An arginine in one of the target's helices lay beneath two loops of the starting nanobody, next to an acidic loop and a hydrophobic patch. The target was a phosphate ABC transporter substrate-binding protein from unclassified Gammaproteobacteria, possibly a single domain of it. All structures and binding effects were computed, and none was tested experimentally.

Target sequence: MLSMLFMMSVFSVVLAEPDEEDTFYIIVNKNNSIETITIGQLSRVFTKKTKKFDNGVAALPIAQRASRSVTQLFNLRVLKKNAKQLKYYWSRKMFSGSSKPPKALSSDMEVEKFVASLQNAIGYVSQLPTSTQVKVLTVEP

Starting nanobody: QVQLVESGGGLVQVGGSLRLSCVVSGSISDGYSIGWYRQAPGKRREMVADIKIFGRIKYAGSVKGRFTISRDNAKKTSYLQMNNVKPEDTGVYYCRLSFIGGYWGQGTQVTVSS

The two are predicted to dock like this:
Amino acid sequence: MLSMLFMMSVFSVVLAEPDEEDTFYIIVNKNNSIETITIGQLSRVFTKKTKKFDNGVAALPIAQRASRSVTQLFNLRVLKKNAKQLKYYWSRKMFSGSSKPPKALSSDMEVEKFVASLQNAIGYVSQLPTSTQVKVLTVEP
Amino acid sequence: QVQLVESGGGLVQVGGSLRLSCVVSGSISDGYSIGWYRQAPGKRREMVADIKIFGRIKYAGSVKGRFTISRDNAKKTSYLQMNNVKPEDTGVYYCRLSFIGGYWGQGTQVTVSS
């Protein structure tokens, strides 16, 4: 009888609250000339259907690891692809030799640091950036 | 541009009920989360209730069992039903929409009086 109560308390402690931020921010280098981007343009850049922003400036997409919640959210809202669909997409692109998935970093901090160092980089983060060397884009439908 | 307009605020007696509405306008898909925050004078803005993108609902502990959040995607409207209100529920209530970044409404005042 006492052992069942002990197991119940252990279970409640194990379930940490998930990250409740249901958003992300698109960041570029402070010196990048763009201020806005559409969801469609963002999708084309991150699927490497284009290598440039609409203004002709080179675009280097920086992703985060697939296991991160921010990456899953970005893929659903911007790419409109689940993990299986995205895996299939990149398998075809890599097989044909045309492109590889964007570089995937392990944290918001690494993305901020990388974007801060590369004028043409574009990435996504789960919280507003802290670096003054990056800026947040306005995302339009 | 996405805009959020809150309504339904006002004066309510302790133990009473009030229903807030937040209408979302502009071009946006239905894949957003939407919630309610409040700010009492001299305090930080705090989450009250939120409907996450996956349908999970979260409440602040102080309102659980008394407040109910809902949404009508066809009308692009979120509701906050406030029951059994207490003096500490007084403040400006803001609607927040999260999709890519976040959007805030202008706020609506709720004043709980005895």

Residues were numbered sequentially along each chain, without an antibody numbering scheme. The arginine, target R77, formed hydrogen bonds with the backbone of binder G31 in CDR1 and F99 in CDR3. Binder S33, K52 and I53 gathered around target D22 in the acidic loop. Each variant was made from the best design so far and compared with it.

The first variant combined K to N at position 52, S to T at position 98 and F to Y at position 99, and predicted affinity was much lower. Binder K52 in CDR2 had rested against target D22. In CDR3, S98 had grazed target D22, T23 and R77, while F99 lay against R77. The variant could not be placed reliably, and the mutations' separate effects were unresolved. The starting design was kept.

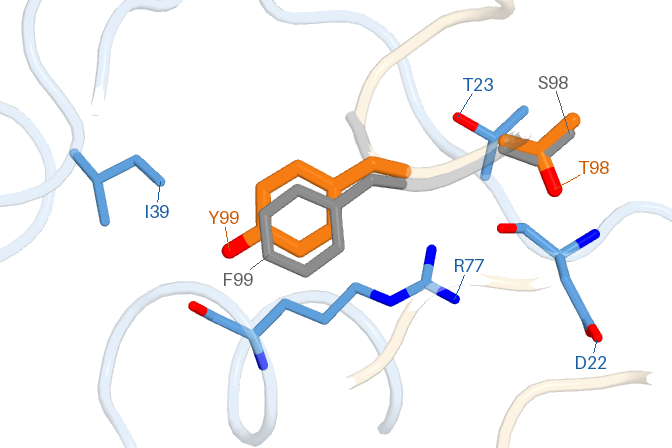
Binder F to Y at position 99 and S to T at position 98, overlaid on the earlier pose near target D22, T23, I39 and R77, with old side chains gray, new ones orange and target residues blue. Throughout, dashed lines are the polar contacts of just the one model drawn; the discussion ignores those that don't recur across predictions.

K to L at position 52 gave a predicted loss and was dropped. With leucine replacing the lysine beside target D22, no dependable pose emerged. Removing a positive charge next to the acidic run of target E20, E21 and D22 was a plausible cause.

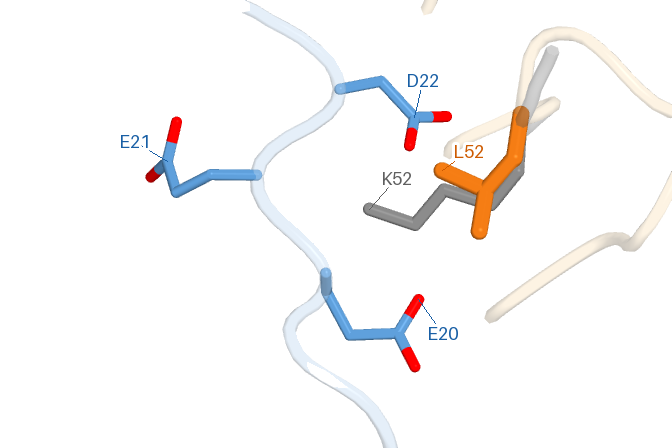
K to L at position 52, overlaid on the earlier pose near target E20, E21 and D22.

R to S at position 96, at the base of CDR3, was predicted to diminish binding sharply. The arginine had made only marginal contact with target E21, T23 and Y25, too little to explain the result, and the serine variant's placement was uncertain. The arginine may have supplied favorable charge or supported the loop, and it was retained.

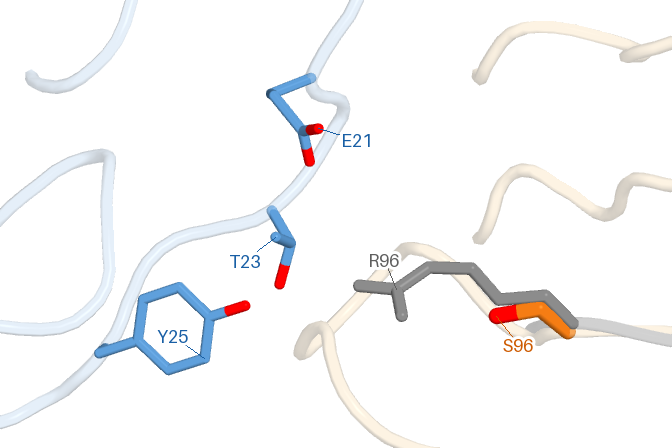
R to S at position 96, overlaid on the earlier pose near target E21, T23 and Y25.

With K to N at position 52 alone, predicted affinity decreased greatly. No trustworthy pose replaced the one with lysine against target D22. This mutation could therefore have accounted for the first variant's result by itself. Neither a polar nor a hydrophobic neutral residue had stood in for lysine, consistent with a role for its charge or reach.

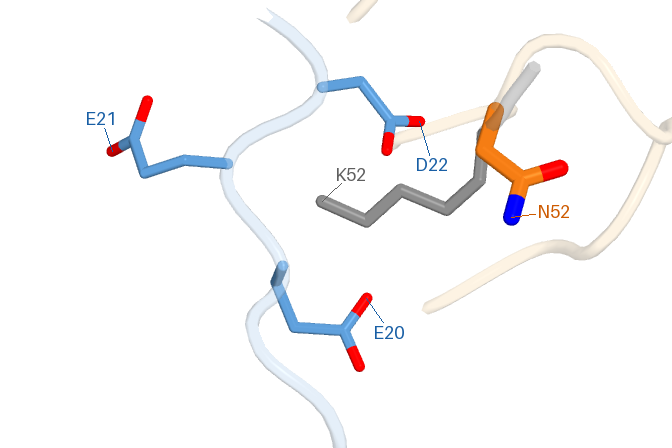
K to N at position 52, overlaid on the earlier pose near target E20, E21 and D22.

G to Y at position 101 in CDR3 produced a large predicted loss. The glycine backbone had hydrogen-bonded to target T23 and paired with the backbone of F24, whereas the tyrosine variant lacked a well-defined pose. Such pairing brings two chains close together, which may have left no room for a ring.

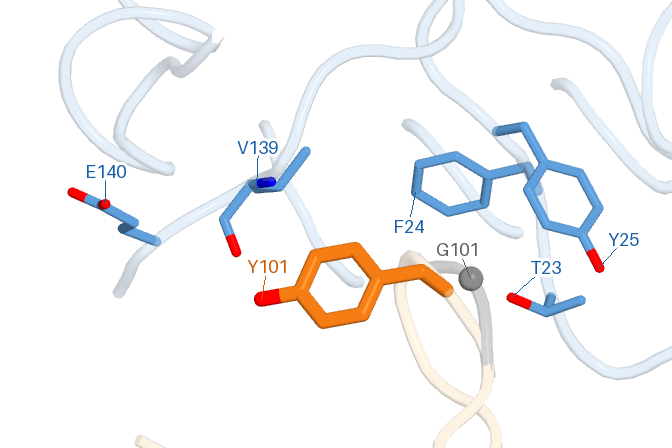
G to Y at position 101, overlaid on the earlier pose near target T23, F24, Y25, V139 and E140.

A variant with S to W at position 27, F to W at position 54 and G to I at position 101 was far less likely to bind, by the model. Binder S27 in CDR1 had contacted target P141, and F54 in CDR2 had brushed L76. The new interface could not be resolved. Replacing G101 was a suspect, but the tryptophans could also have contributed. The starting design remained the best so far.

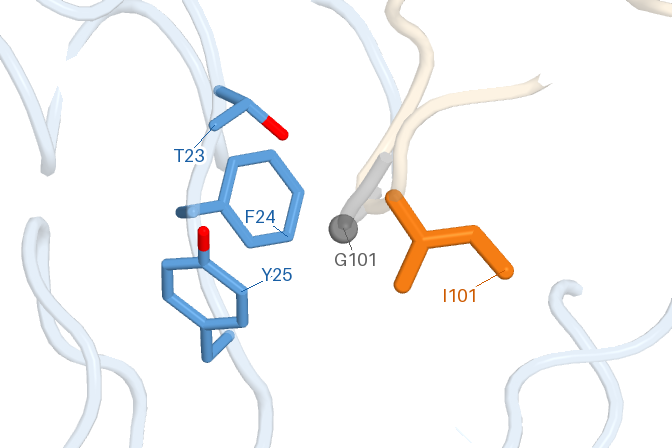
G to I at position 101, with target T23, F24 and Y25.

G to A at position 31 in CDR1 raised predicted affinity. The alanine preserved the backbone hydrogen bond to target R77 and added a contact with L76. Its methyl group probably filled a small space against that hydrophobic helix residue, and it may also have stiffened the loop. This variant became the best design so far.

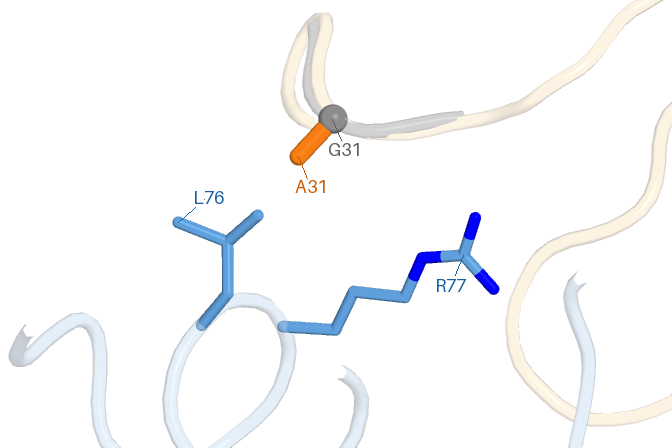
G to A at position 31 near target L76 and R77, with the old binder overlaid on the new pose.

For I to F at position 100 in CDR3, predicted affinity was far lower. The isoleucine had nestled among target F24, I39 and V139, but the phenylalanine variant found no convincing pose. Both side chains are hydrophobic, so the result suggested that the larger, flat ring did not fit the patch. Isoleucine was kept.

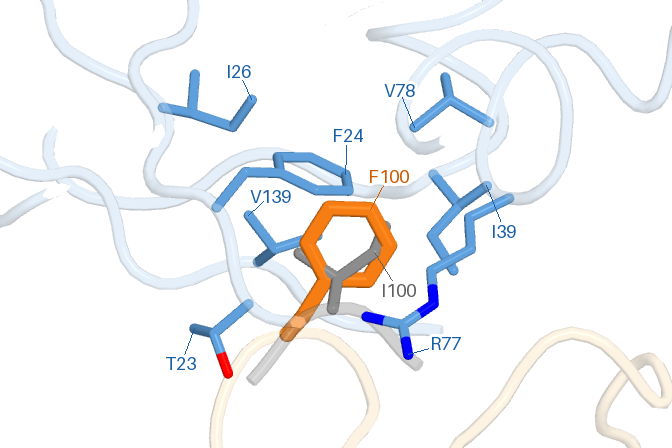
I to F at position 100, with target T23, F24, I26, I39, R77, V78 and V139.

G to M at position 101 was predicted to diminish binding severely and was discarded. The glycine's backbone bonds to target T23 and F24 gave way to an uncertain placement. Even a flexible, unbranched side chain thus appeared to fit poorly here.

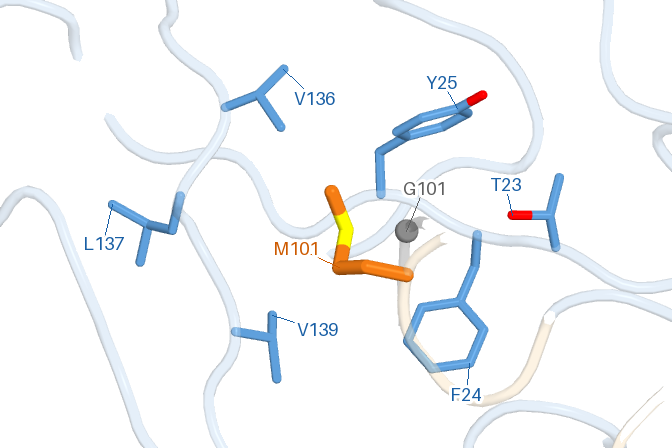
G to M at position 101, with target T23, F24, Y25, V136, L137 and V139.

Together, S to R at position 27, S to T at position 33 and I to M at position 53 gave a predicted gain. In CDR1, R27 only skimmed target P141, as serine had by this stage, and T33 maintained the contact with D22. In CDR2, I53 had touched target D22, L73 and L76 and made a backbone hydrogen bond to D22, whereas M53 retained only the L76 contact. Binder K52 also lost a hydrogen bond to the backbone of target E20. These contacts did not explain the gain, and no single mutation could be credited. All three were carried forward.

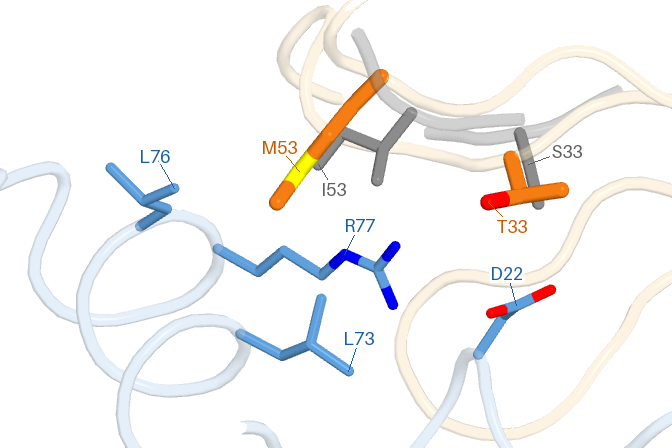
I to M at position 53 and S to T at position 33, with target D22, L73, L76 and R77.

Predicted affinity decreased with F to L at position 99. Leucine kept the backbone hydrogen bonds to target T23 and R77 and still lay against R77, and binder S98 even gained a backbone hydrogen bond to that arginine. The loss may instead have reflected the missing aromatic ring, which can offer an arginine a broad face and a cation–π interaction. Phenylalanine stayed.

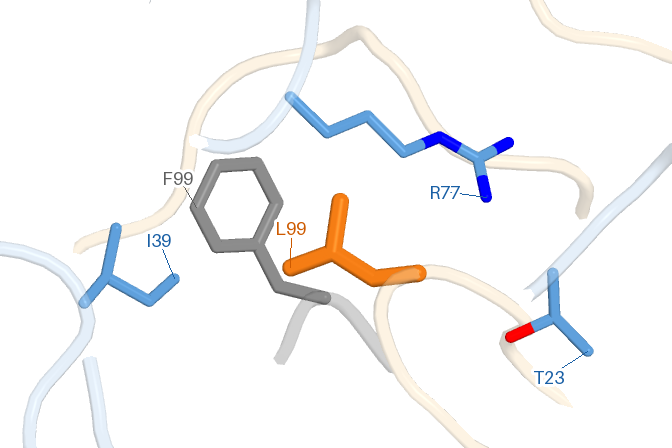
F to L at position 99, with target T23, I39 and R77.

G to N at position 101 made the nanobody much less likely to bind, by the model, and was not adopted. The pose with backbone bonds to target T23 and F24 was not reliably recovered. Aromatic, aliphatic and polar replacements had now each given large predicted losses, suggesting a need for glycine's small size or backbone freedom.

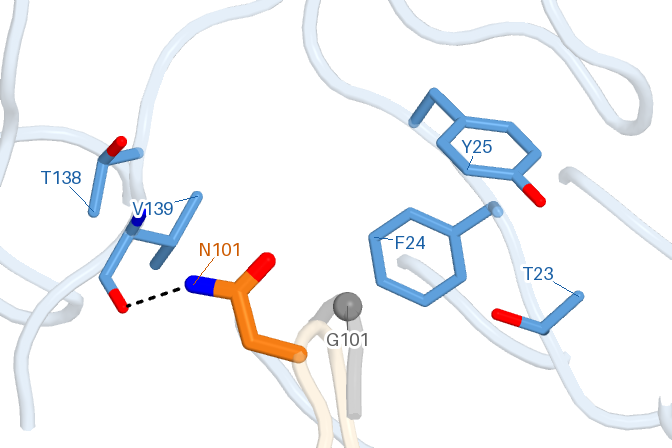
G to N at position 101, with target T23, F24, Y25, T138 and V139.

S to M at position 98 was predicted to boost binding. The serine had by then settled against target D22, and the methionine lay against D19 and T23 instead. Its longer, flexible side chain probably covered more of the acidic loop, including the nonpolar parts of these residues. The mutation joined the best design so far.

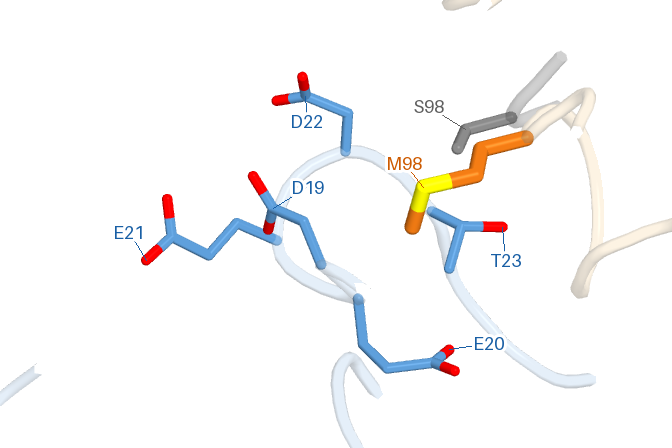
S to M at position 98, with target D19, E20, E21, D22 and T23.

Combining R to M at position 27, F to L at position 54 and G to W at position 101 led to a large predicted loss. Binder R27 and F54 had only light contact with target P141 and L76, respectively, while G101 had been hydrogen-bonded to T23 and F24. The variant had no reliable placement. Given the single mutations at position 101, tryptophan was the likeliest cause, although it was not isolated. None of the three was kept.

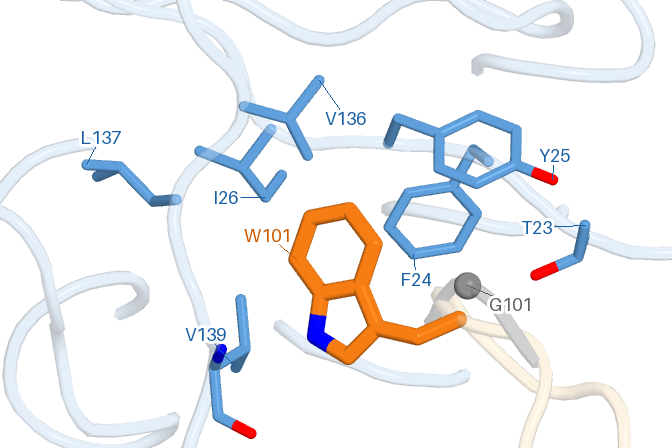
G to W at position 101, overlaid on the earlier pose near target T23, F24, Y25, I26, V136, L137 and V139.

With G to I at position 102 in CDR3, predicted affinity increased. This glycine had made no persistent target contact, and isoleucine lightly touched target T23 and Y25. Such faint contacts explained little, although a β-branched residue might have steadied the extended backbone next to G101. The mutation was retained.

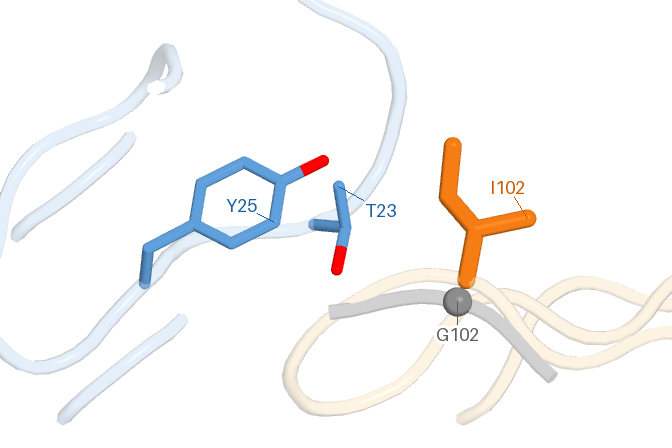
G to I at position 102, with target T23 and Y25.

That variant was the best design overall, with much higher predicted affinity than the start and a confidently modeled interface. It carried the new residues R27, A31, T33, M53, M98 and I102.

Final nanobody: QVQLVESGGGLVQVGGSLRLSCVVSGRISDAYTIGWYRQAPGKRREMVADIKMFGRIKYAGSVKGRFTISRDNAKKTSYLQMNNVKPEDTGVYYCRLMFIGIYWGQGTQVTVSS

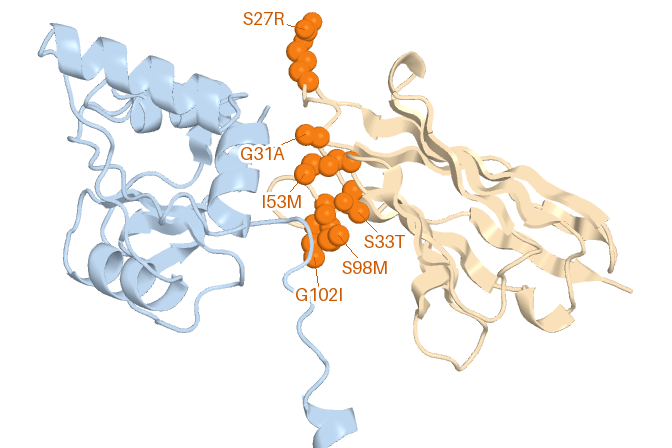
The whole final complex, with the target pale blue, the binder pale orange and side chains that differ from the start as orange spheres.

Overall, the predictions favored an interface carried by binder positions 99 to 101: an aromatic phenylalanine against target R77, a compact, branched isoleucine among F24, I39 and V139, and a glycine bonded through its backbone to T23 and F24. At the acidic loop, they favored keeping the positive charges of binder R96 and K52. In the final model K52 formed a salt bridge with target D22, binder T33 hydrogen-bonded to it, and the long side chain of M98 lay against D22 and T23.

Hydrophobic residues completed the site, with binder A31, M53 and F54 against target L76, M53 also reaching L73, and I28 against P141. The predictions supported a methyl group at position 31 and isoleucine at 102, while R27, T33 and M53 were supported only as a group. They argued against neutral replacements at 52, serine at 96, leucine at 99, an aromatic ring at 100 and, most consistently, replacing the glycine at 101.